Substitutions in a minibinder against HmoA

The target is the heme-degrading monooxygenase HmoA from Microbacteriaceae.

Target sequence: MPLEIAFIPVNGAHADRFAQAATVALTDIFPQAPGFIRGECRRGVERPDTFVLLLEWERLEDHTEGFVKSELFIRWVELTDGLIAGAPVVEHWESTSGRGSAEKALA

Starting binder: GRELTRAEYEEKYGGEDYPSDAEVLKRMAERRMARIAREREEAVRRGKAKLSPGEIYHFTREEIREILLDLLDIWGRYIDAEDQVEEIVDALL

A model of the two together, with the target as the first chain:
Amino acid sequence: MPLEIAFIPVNGAHADRFAQAATVALTDIFPQAPGFIRGECRRGVERPDTFVLLLEWERLEDHTEGFVKSELFIRWVELTDGLIAGAPVVEHWESTSGRGSAEKALA
Amino acid sequence: GRELTRAEYEEKYGGEDYPSDAEVLKRMAERRMARIAREREEAVRRGKAKLSPGEIYHFTREEIREILLDLLDIWGRYIDAEDQVEEIVDALL
Repeated sequence: MPLEIAFIPVNGAHADRFAQAATVALTDIFPQAPGFIRGECRRGVERPDTFVLLLEWERLEDHTEGFVKSELFIRWVELTDGLIAGAPVVEHWESTSGRGSAEKALA
Repeated sequence: GRELTRAEYEEKYGGEDYPSDAEVLKRMAERRMARIAREREEAVRRGKAKLSPGEIYHFTREEIREILLDLLDIWGRYIDAEDQVEEIVDALL
């Protein structure tokens, strides 16, 4: 289950509008894509003109062949049209370990 | 991850037509053109512009080409359709 990490340049003047668009996409667009598992969007602290979109997919091909060639991708492009300042940098990351949390030893 | 064959893609994604990168780019441009036309309509309705219907809904070859090139500048890592720009312009005129 790869994690897609997309680094999206967004001018600060568009930051609030982009965050709103990302929220809509996370509720109405990405969940409809075959193989989508979960996602979130965050704004850079050190680089506030960069957002990261974190999307977990069942398979790499669900993003790279399924989503990007779908009407859902076109809706994402339309939703963010005029807000993105340059080409996103997209990488895919595989899990190398289990997952941990602060909630432990309460059982 | 390996690339899916066409048969595997159709099985996984429900057998819908699998659009080419050129078709995806064309659809992206159509949506931007529709958005621009809506903005032109709104500007006329609010009295901020005086445009004829031709100026609202018609796009020149040069305007369409600029839309396609701008979309490729942002999204070209996801789609590979640079060699088909003029064909797409022709389809959208």

Every structure and binding effect described here is computed, and none is measured.

Where does the Y78N mutant stand against the starting binder, the current lead, in binding the target?

Prediction: Level with it, so the lead stays. In helix 4, the binder's Tyr78 rests against the target's Val68, Phe73 and Val90, while the smaller, polar asparagine reaches only Phe73. The binder's Arg77 gains a hydrogen bond to the target's Pro88 backbone and its Ile79 meets Phe73, which may offset the loss.

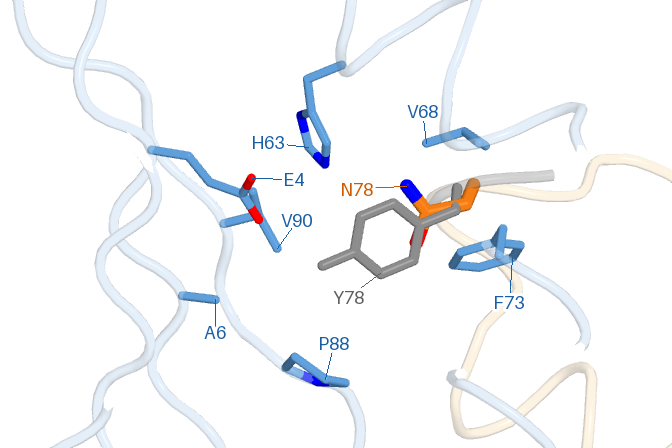
Y78N near the target's Val68, Phe73 and Val90, with the old side chain gray, the new one orange and target residues blue. The close-ups each come from a single predicted structure, whose polar contacts are dashed; a bond that most other predictions lack is treated as absent in the text.

Does M28G reduce the binder's affinity for the target?

Prediction: No, it leaves it about as is, and the substitution is dropped. Met28, in the binder's helix 2, covers the target's hydrophobic Phe73, Ile74 and Val77. Glycine has no side chain and keeps no lasting contact. The binder's Val24 and Ile79 now reach Phe73, and its Pro19 reaches the target's Ser70, so other residues appear to compensate.

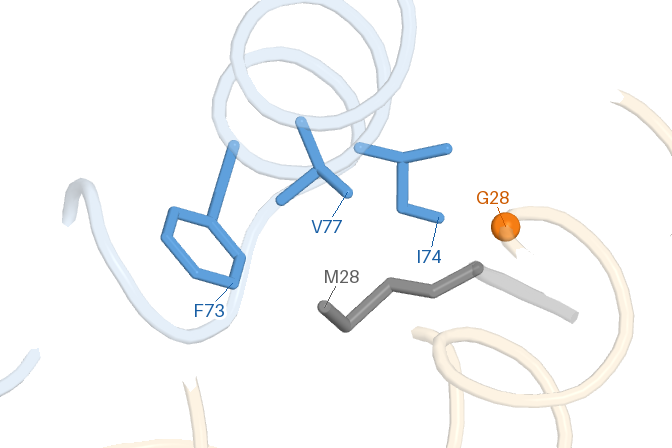
M28G beside the target's Phe73, Ile74 and Val77.

How does the Y13N mutant bind compared with the current lead?

Prediction: Much as the lead does, and it is not kept. Neither tyrosine nor asparagine at this position in the binder's helix 1 stays in touch with the target, so there is little to lose. Elsewhere, the binder's Tyr78 meets the target's His63, and its Glu3 approaches the similarly charged target Glu58.

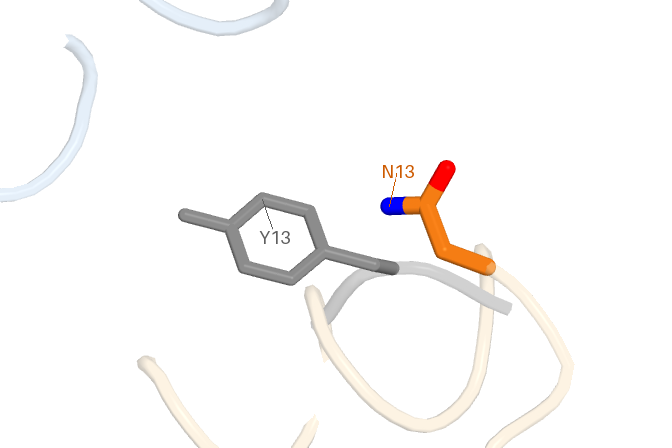
Y13N, with the old binder laid onto the new pose and no target residue near enough to draw.

Where does R77A place the binder relative to the current lead?

Prediction: About even, leaving the lead unchanged. The binder's Arg77, in helix 4, only brushes the target's Pro88, Val89 and Val90. Alanine still grazes Pro88, and the binder's Pro19 picks up the target's Lys69. The long, charged side chain seems to contribute little here.

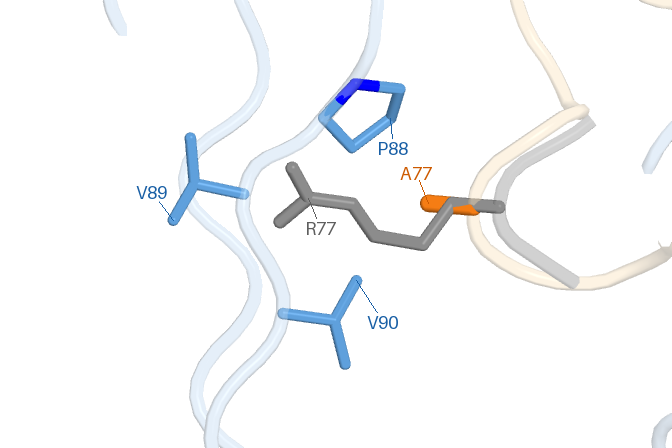
R77A near the target's Pro88, Val89 and Val90.

Does W75L lower affinity for the target?

Prediction: Yes, it lowers it sharply, and tryptophan stays. Trp75, in the binder's helix 4, lies against the target's Phe73, Trp76, Val77 and Ile84. With leucine, the binder cannot be placed reliably on the target, so no new contacts can be described. Leucine is also hydrophobic, which suggests that this patch needs the size and flat surface of the indole ring.

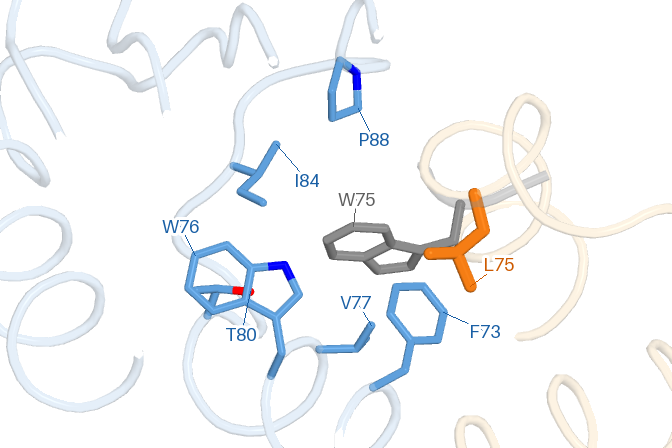
W75L among the target's Phe73, Trp76, Val77 and Ile84.

How well does the G1Y mutant bind next to the current lead?

Prediction: About equally well, and it is set aside. Gly1, at the binder's N-terminus, has no stable contact. Tyrosine leans against the target's Arg59, and the binder's Tyr78 gains the target's His63. Aromatic rings often pair well with arginine, but a contact from a probably mobile chain end may be worth little.

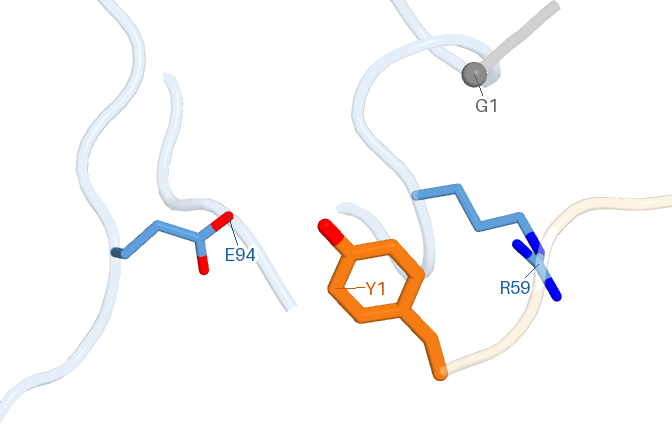
G1Y near the target's Arg59 and Glu94, with the old binder laid onto the new pose.

Is the I74V mutant ahead of the current lead, behind it or level with it?

Prediction: Level, so isoleucine remains. The binder's Ile74, in helix 4, touches Ile84 and Gly86 in a target loop. Valine, shorter by one carbon, keeps only Gly86. The contact with Ile84 from this position appears dispensable.

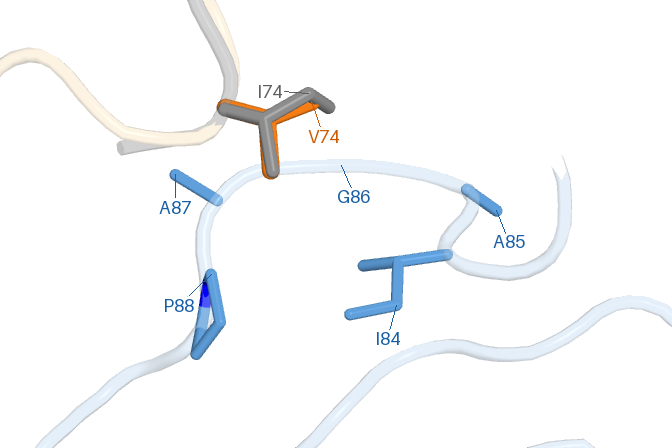
I74V beside the target loop from Ile84 to Pro88.

Does Y9R weaken binding to the target?

Prediction: No, it strengthens it, and this mutant becomes the current lead. Tyr9, in the binder's helix 1, sits against the target's Gly66. Arginine instead lies along the target's Gln32, Ala33 and Pro34 and hydrogen-bonds to the backbone of Ala33 and Phe36, a natural role for a long side chain rich in donors. The binder's Glu10 also meets Pro34, and its Tyr13 meets the target's Gln32 and Leu72. The gain may therefore reflect how helix 1 settles as a whole.

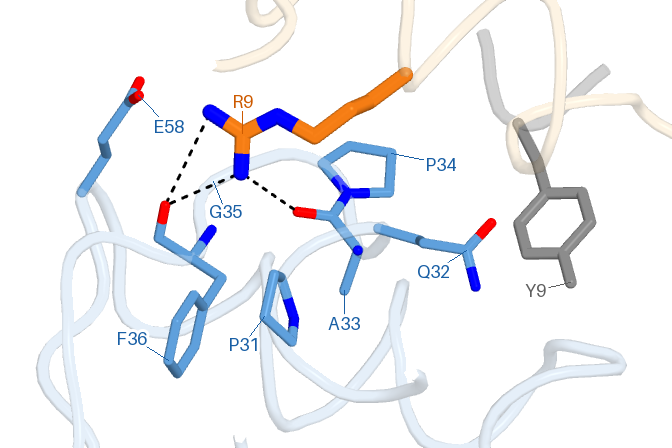
Y9R near the target's Gln32, Ala33, Pro34 and Phe36, with the old binder laid onto the new pose.

How does the R32N mutant bind compared with the current lead?

Prediction: More weakly, so Arg32 stays. From the binder's helix 2, arginine rests against the target's Asp81 and forms a salt bridge with it. Asparagine manages a hydrogen bond but has no complementary charge, a likely reason for the decline. The binder's Arg6 also loses salt bridges to the target's Glu58 and Asp62, while other N-terminal residues rearrange around the target's Arg59, so the cost may not be purely local.

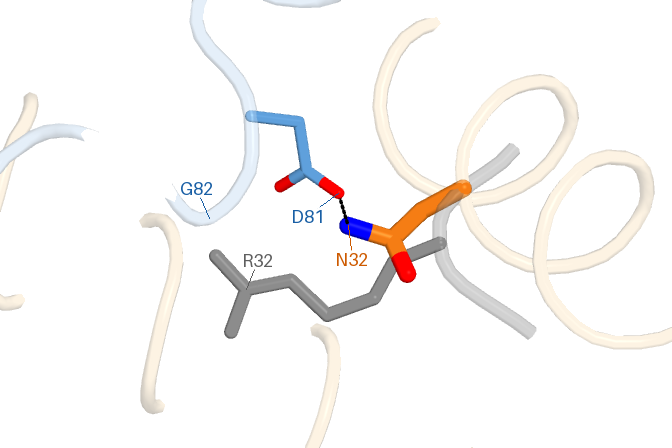
R32N beside the target's Asp81 and Gly82.

Where does the K12M mutant stand relative to the current lead?

Prediction: Level with it, and lysine is retained. The binder's Lys12, in helix 1, only skims the target's Gln32, and methionine does the same. With so little contact in this pose, removing the charge seems not to matter.

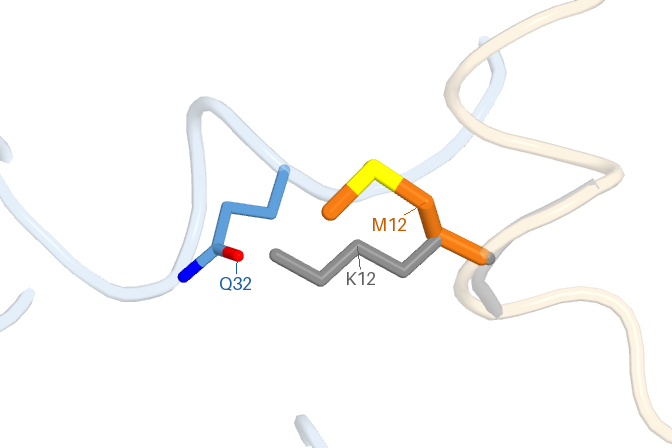
K12M near the target's Gln32.

Does M28I reduce the binder's affinity?

Prediction: No, it raises it, and M28I joins Y9R in the current lead. Before the change, the binder's Met28 touches the target's Phe73 and Val77; isoleucine touches only Val77. The binder's Ile79 takes up Phe73 and its Arg27 gains a salt bridge to the target's Glu78, while its Arg9 loses Ala33 and Phe36 and its Arg77 loses Val90. These trades do not clearly explain the gain. Since glycine was tolerated earlier, the benefit may lie in how a compact, branched side chain lets nearby residues settle.

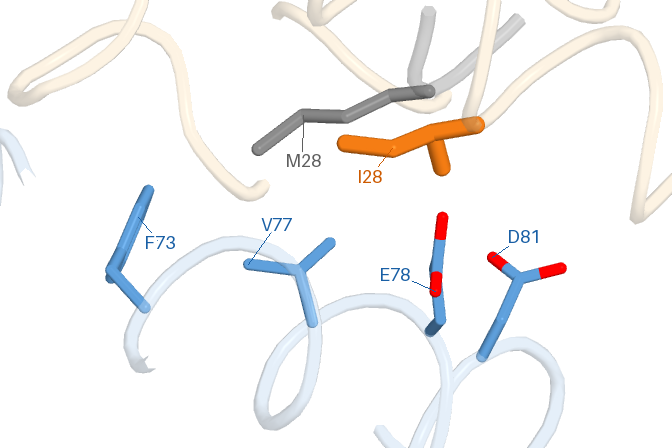
M28I near the target's Phe73, Val77, Glu78 and Asp81.

How does the P19F mutant bind compared with the current lead?

Prediction: More tightly, and it takes over as the current lead. Pro19, in the loop between the binder's helices 1 and 2, scarcely reaches the target's Ile74. Phenylalanine spreads over the target's Ser70, Glu71 and Ile74, and its backbone hydrogen-bonds to that of the target's Lys69. Unlike proline, it offers a backbone NH as well as a broad ring, and either could help.

The pose also shifts. The binder's Leu4 meets the target's Arg59, and its Tyr13 touches Glu61 and hydrogen-bonds to the Asp62 backbone, while its Val24 leaves Ile74 and its Arg27 leaves Glu78.

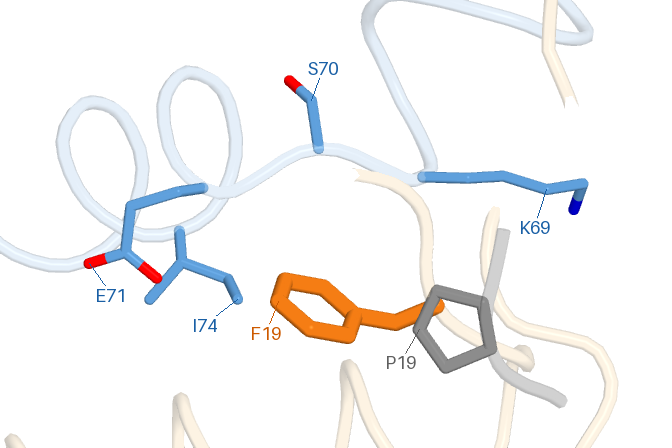
P19F against the target's Lys69, Ser70, Glu71 and Ile74, with the old binder laid onto the new pose.

Where does I74K leave the binder relative to the current lead?

Prediction: In about the same place, so it is not carried forward. The binder's Ile74 now contacts only the target's Gly86, whereas lysine reaches Ile84 as well, presumably through its hydrocarbon stem. With valine also tolerated, this position looks undemanding.

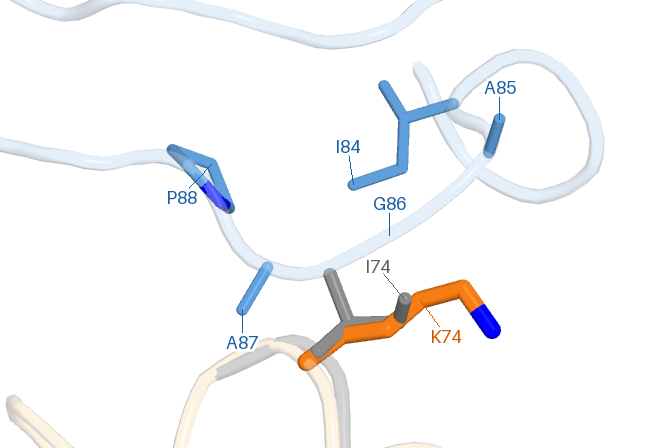
I74K beside the target's Ile84 and Gly86.

Does Y13F cost the binder affinity?

Prediction: No, it stays about the same, and tyrosine is kept. The binder's Tyr13 now lies along the target's Glu61, Asp62, Glu65 and Gly66, hydrogen-bonding to both the backbone and side chain of Asp62. Phenylalanine, lacking the hydroxyl, loses Asp62 but keeps the rest, and the binder's Arg2 loses its backbone hydrogen bond to the target's Arg59. These bonds may add little because water can satisfy the same groups.

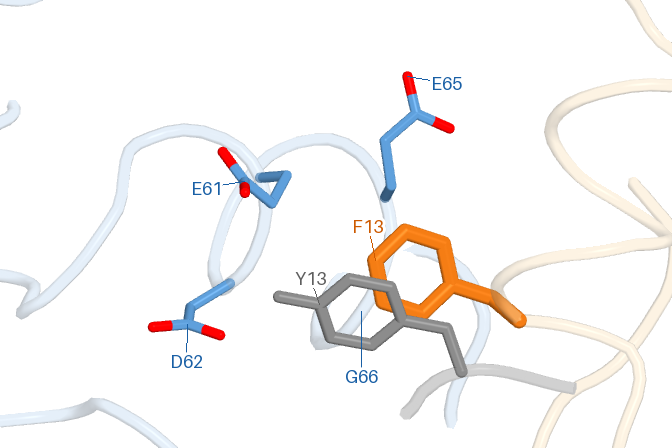
Y13F along the target's Glu61, Asp62, Glu65 and Gly66.

How does the V24I mutant bind next to the current lead?

Prediction: Essentially alike, and valine stays. Val24, in the binder's helix 2, nestles against the target's Lys69 and Phe73, and the longer isoleucine adds the target's Ile74. The binder's Asp17 gains a backbone hydrogen bond with the target's Glu71, and its Trp75 touches the target's Trp76. The added contacts bring no clear benefit, perhaps because valine already fills the space adequately.

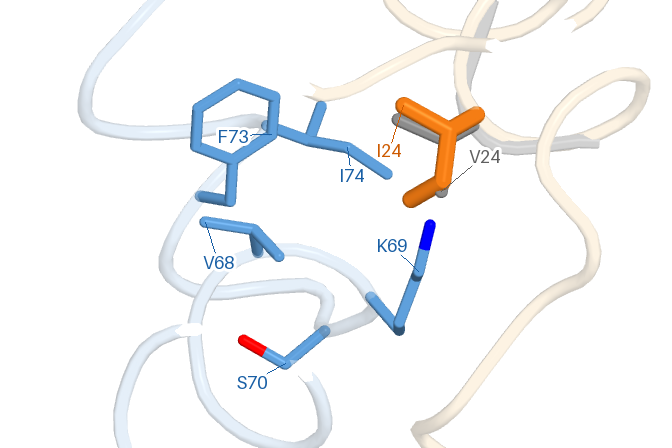
V24I near the target's Lys69, Phe73 and Ile74.

Where does the F19K mutant stand against the current lead?

Prediction: Behind it, so Phe19 remains. Lysine in this binder loop keeps the backbone hydrogen bond to the target's Lys69 and the contact with Ile74. It trades the ring's coverage of Ser70 and Glu71 for a salt bridge to Glu71, and the binder's Tyr18 loses the target's Gly66 and Ser70. The backbone bond alone is evidently not enough: the ring probably both covers the target and steadies its neighbour.

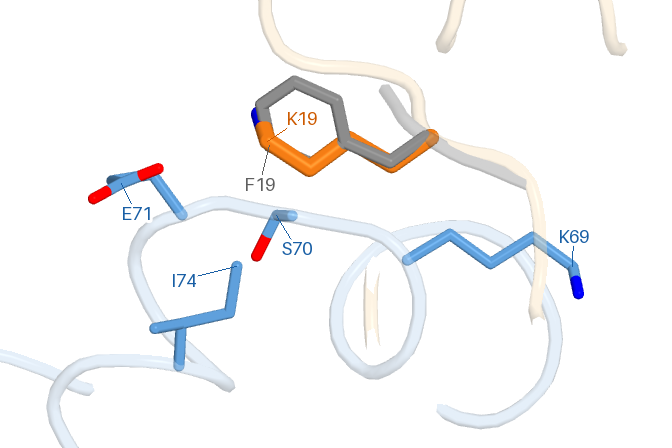
F19K beside the target's Lys69, Ser70, Glu71 and Ile74.

Does R9E reduce affinity for the target?

Prediction: No, it leaves it roughly as is, and the lead is unchanged. In the present pose, the binder's Arg9 forms a salt bridge with the target's Glu65. Glutamate has no persistent contact, and the bridge between the binder's Arg27 and the target's Glu71 also disappears. The contacts do not explain this tolerance, though arginine's earlier advantage may have belonged to the earlier pose.

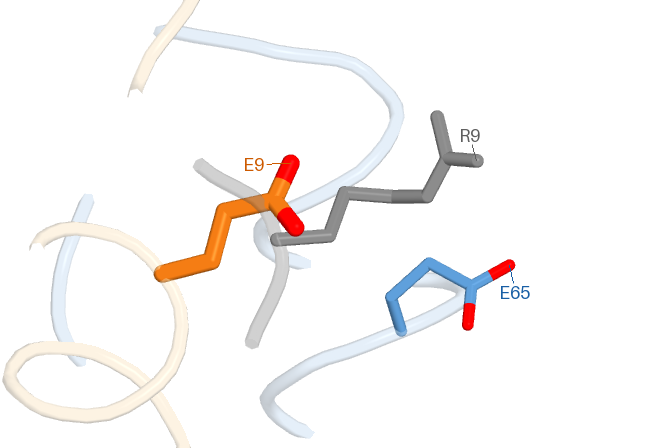
R9E near the target's Glu65.

How does the R2M mutant bind compared with the current lead?

Prediction: Much the same, and it is not adopted. Arg2, in the binder's N-terminal loop, hydrogen-bonds to the target's Arg59 through its backbone. Methionine does likewise, as expected for a bond that does not use the side chain.

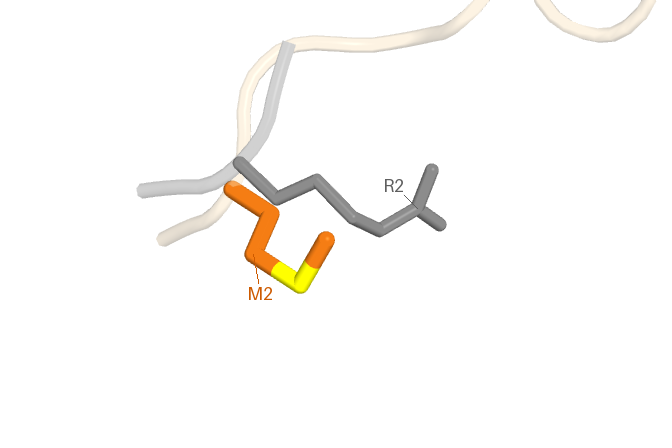
R2M, with no target residue near enough to draw.

The best design overall carries Y9R, M28I and P19F. It is predicted to bind far better than the starting binder, and its interface is modelled with confidence.

Final binder: GRELTRAEREEKYGGEDYFSDAEVLKRIAERRMARIAREREEAVRRGKAKLSPGEIYHFTREEIREILLDLLDIWGRYIDAEDQVEEIVDALL

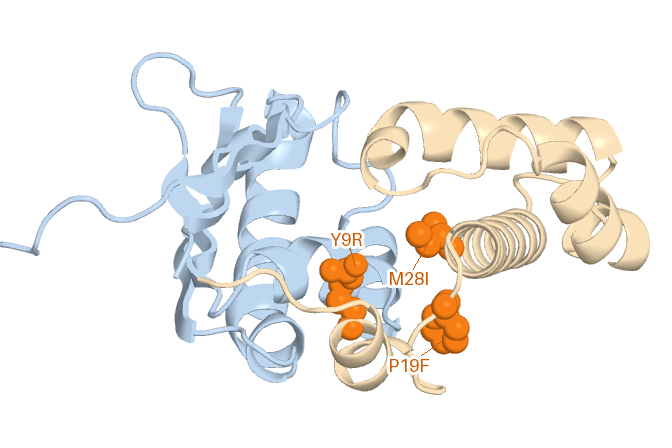
The final complex, with the target pale blue, the binder pale orange and side chains that differ from the start as orange spheres.

What does this target want from a binder? The predictions favor a large aromatic anchor, the binder's Trp75, against the target's Phe73, Val77 and Ile84. They favor another ring, the binder's Phe19, over the target's Ser70, Glu71 and Ile74, with a backbone hydrogen bond to Lys69. At binder position 28 they prefer isoleucine beside the target's Ile74 and Val77, and at position 32 arginine facing the target's Asp81. The binder's Arg27, Arg31 and Arg35 also pair with the target's acidic Glu71, Glu78 and Asp81, though none is tested by substitution.

Arginine at binder position 9 is favored over tyrosine, but its charge seems dispensable in the final pose. Binder positions 1, 2, 12, 13, 24, 74, 77 and 78 accept the changes tried, each in the pose of its time. The predictions argue against shrinking Trp75 to leucine, putting proline or lysine at position 19, and trading Arg32 for a short, neutral side chain.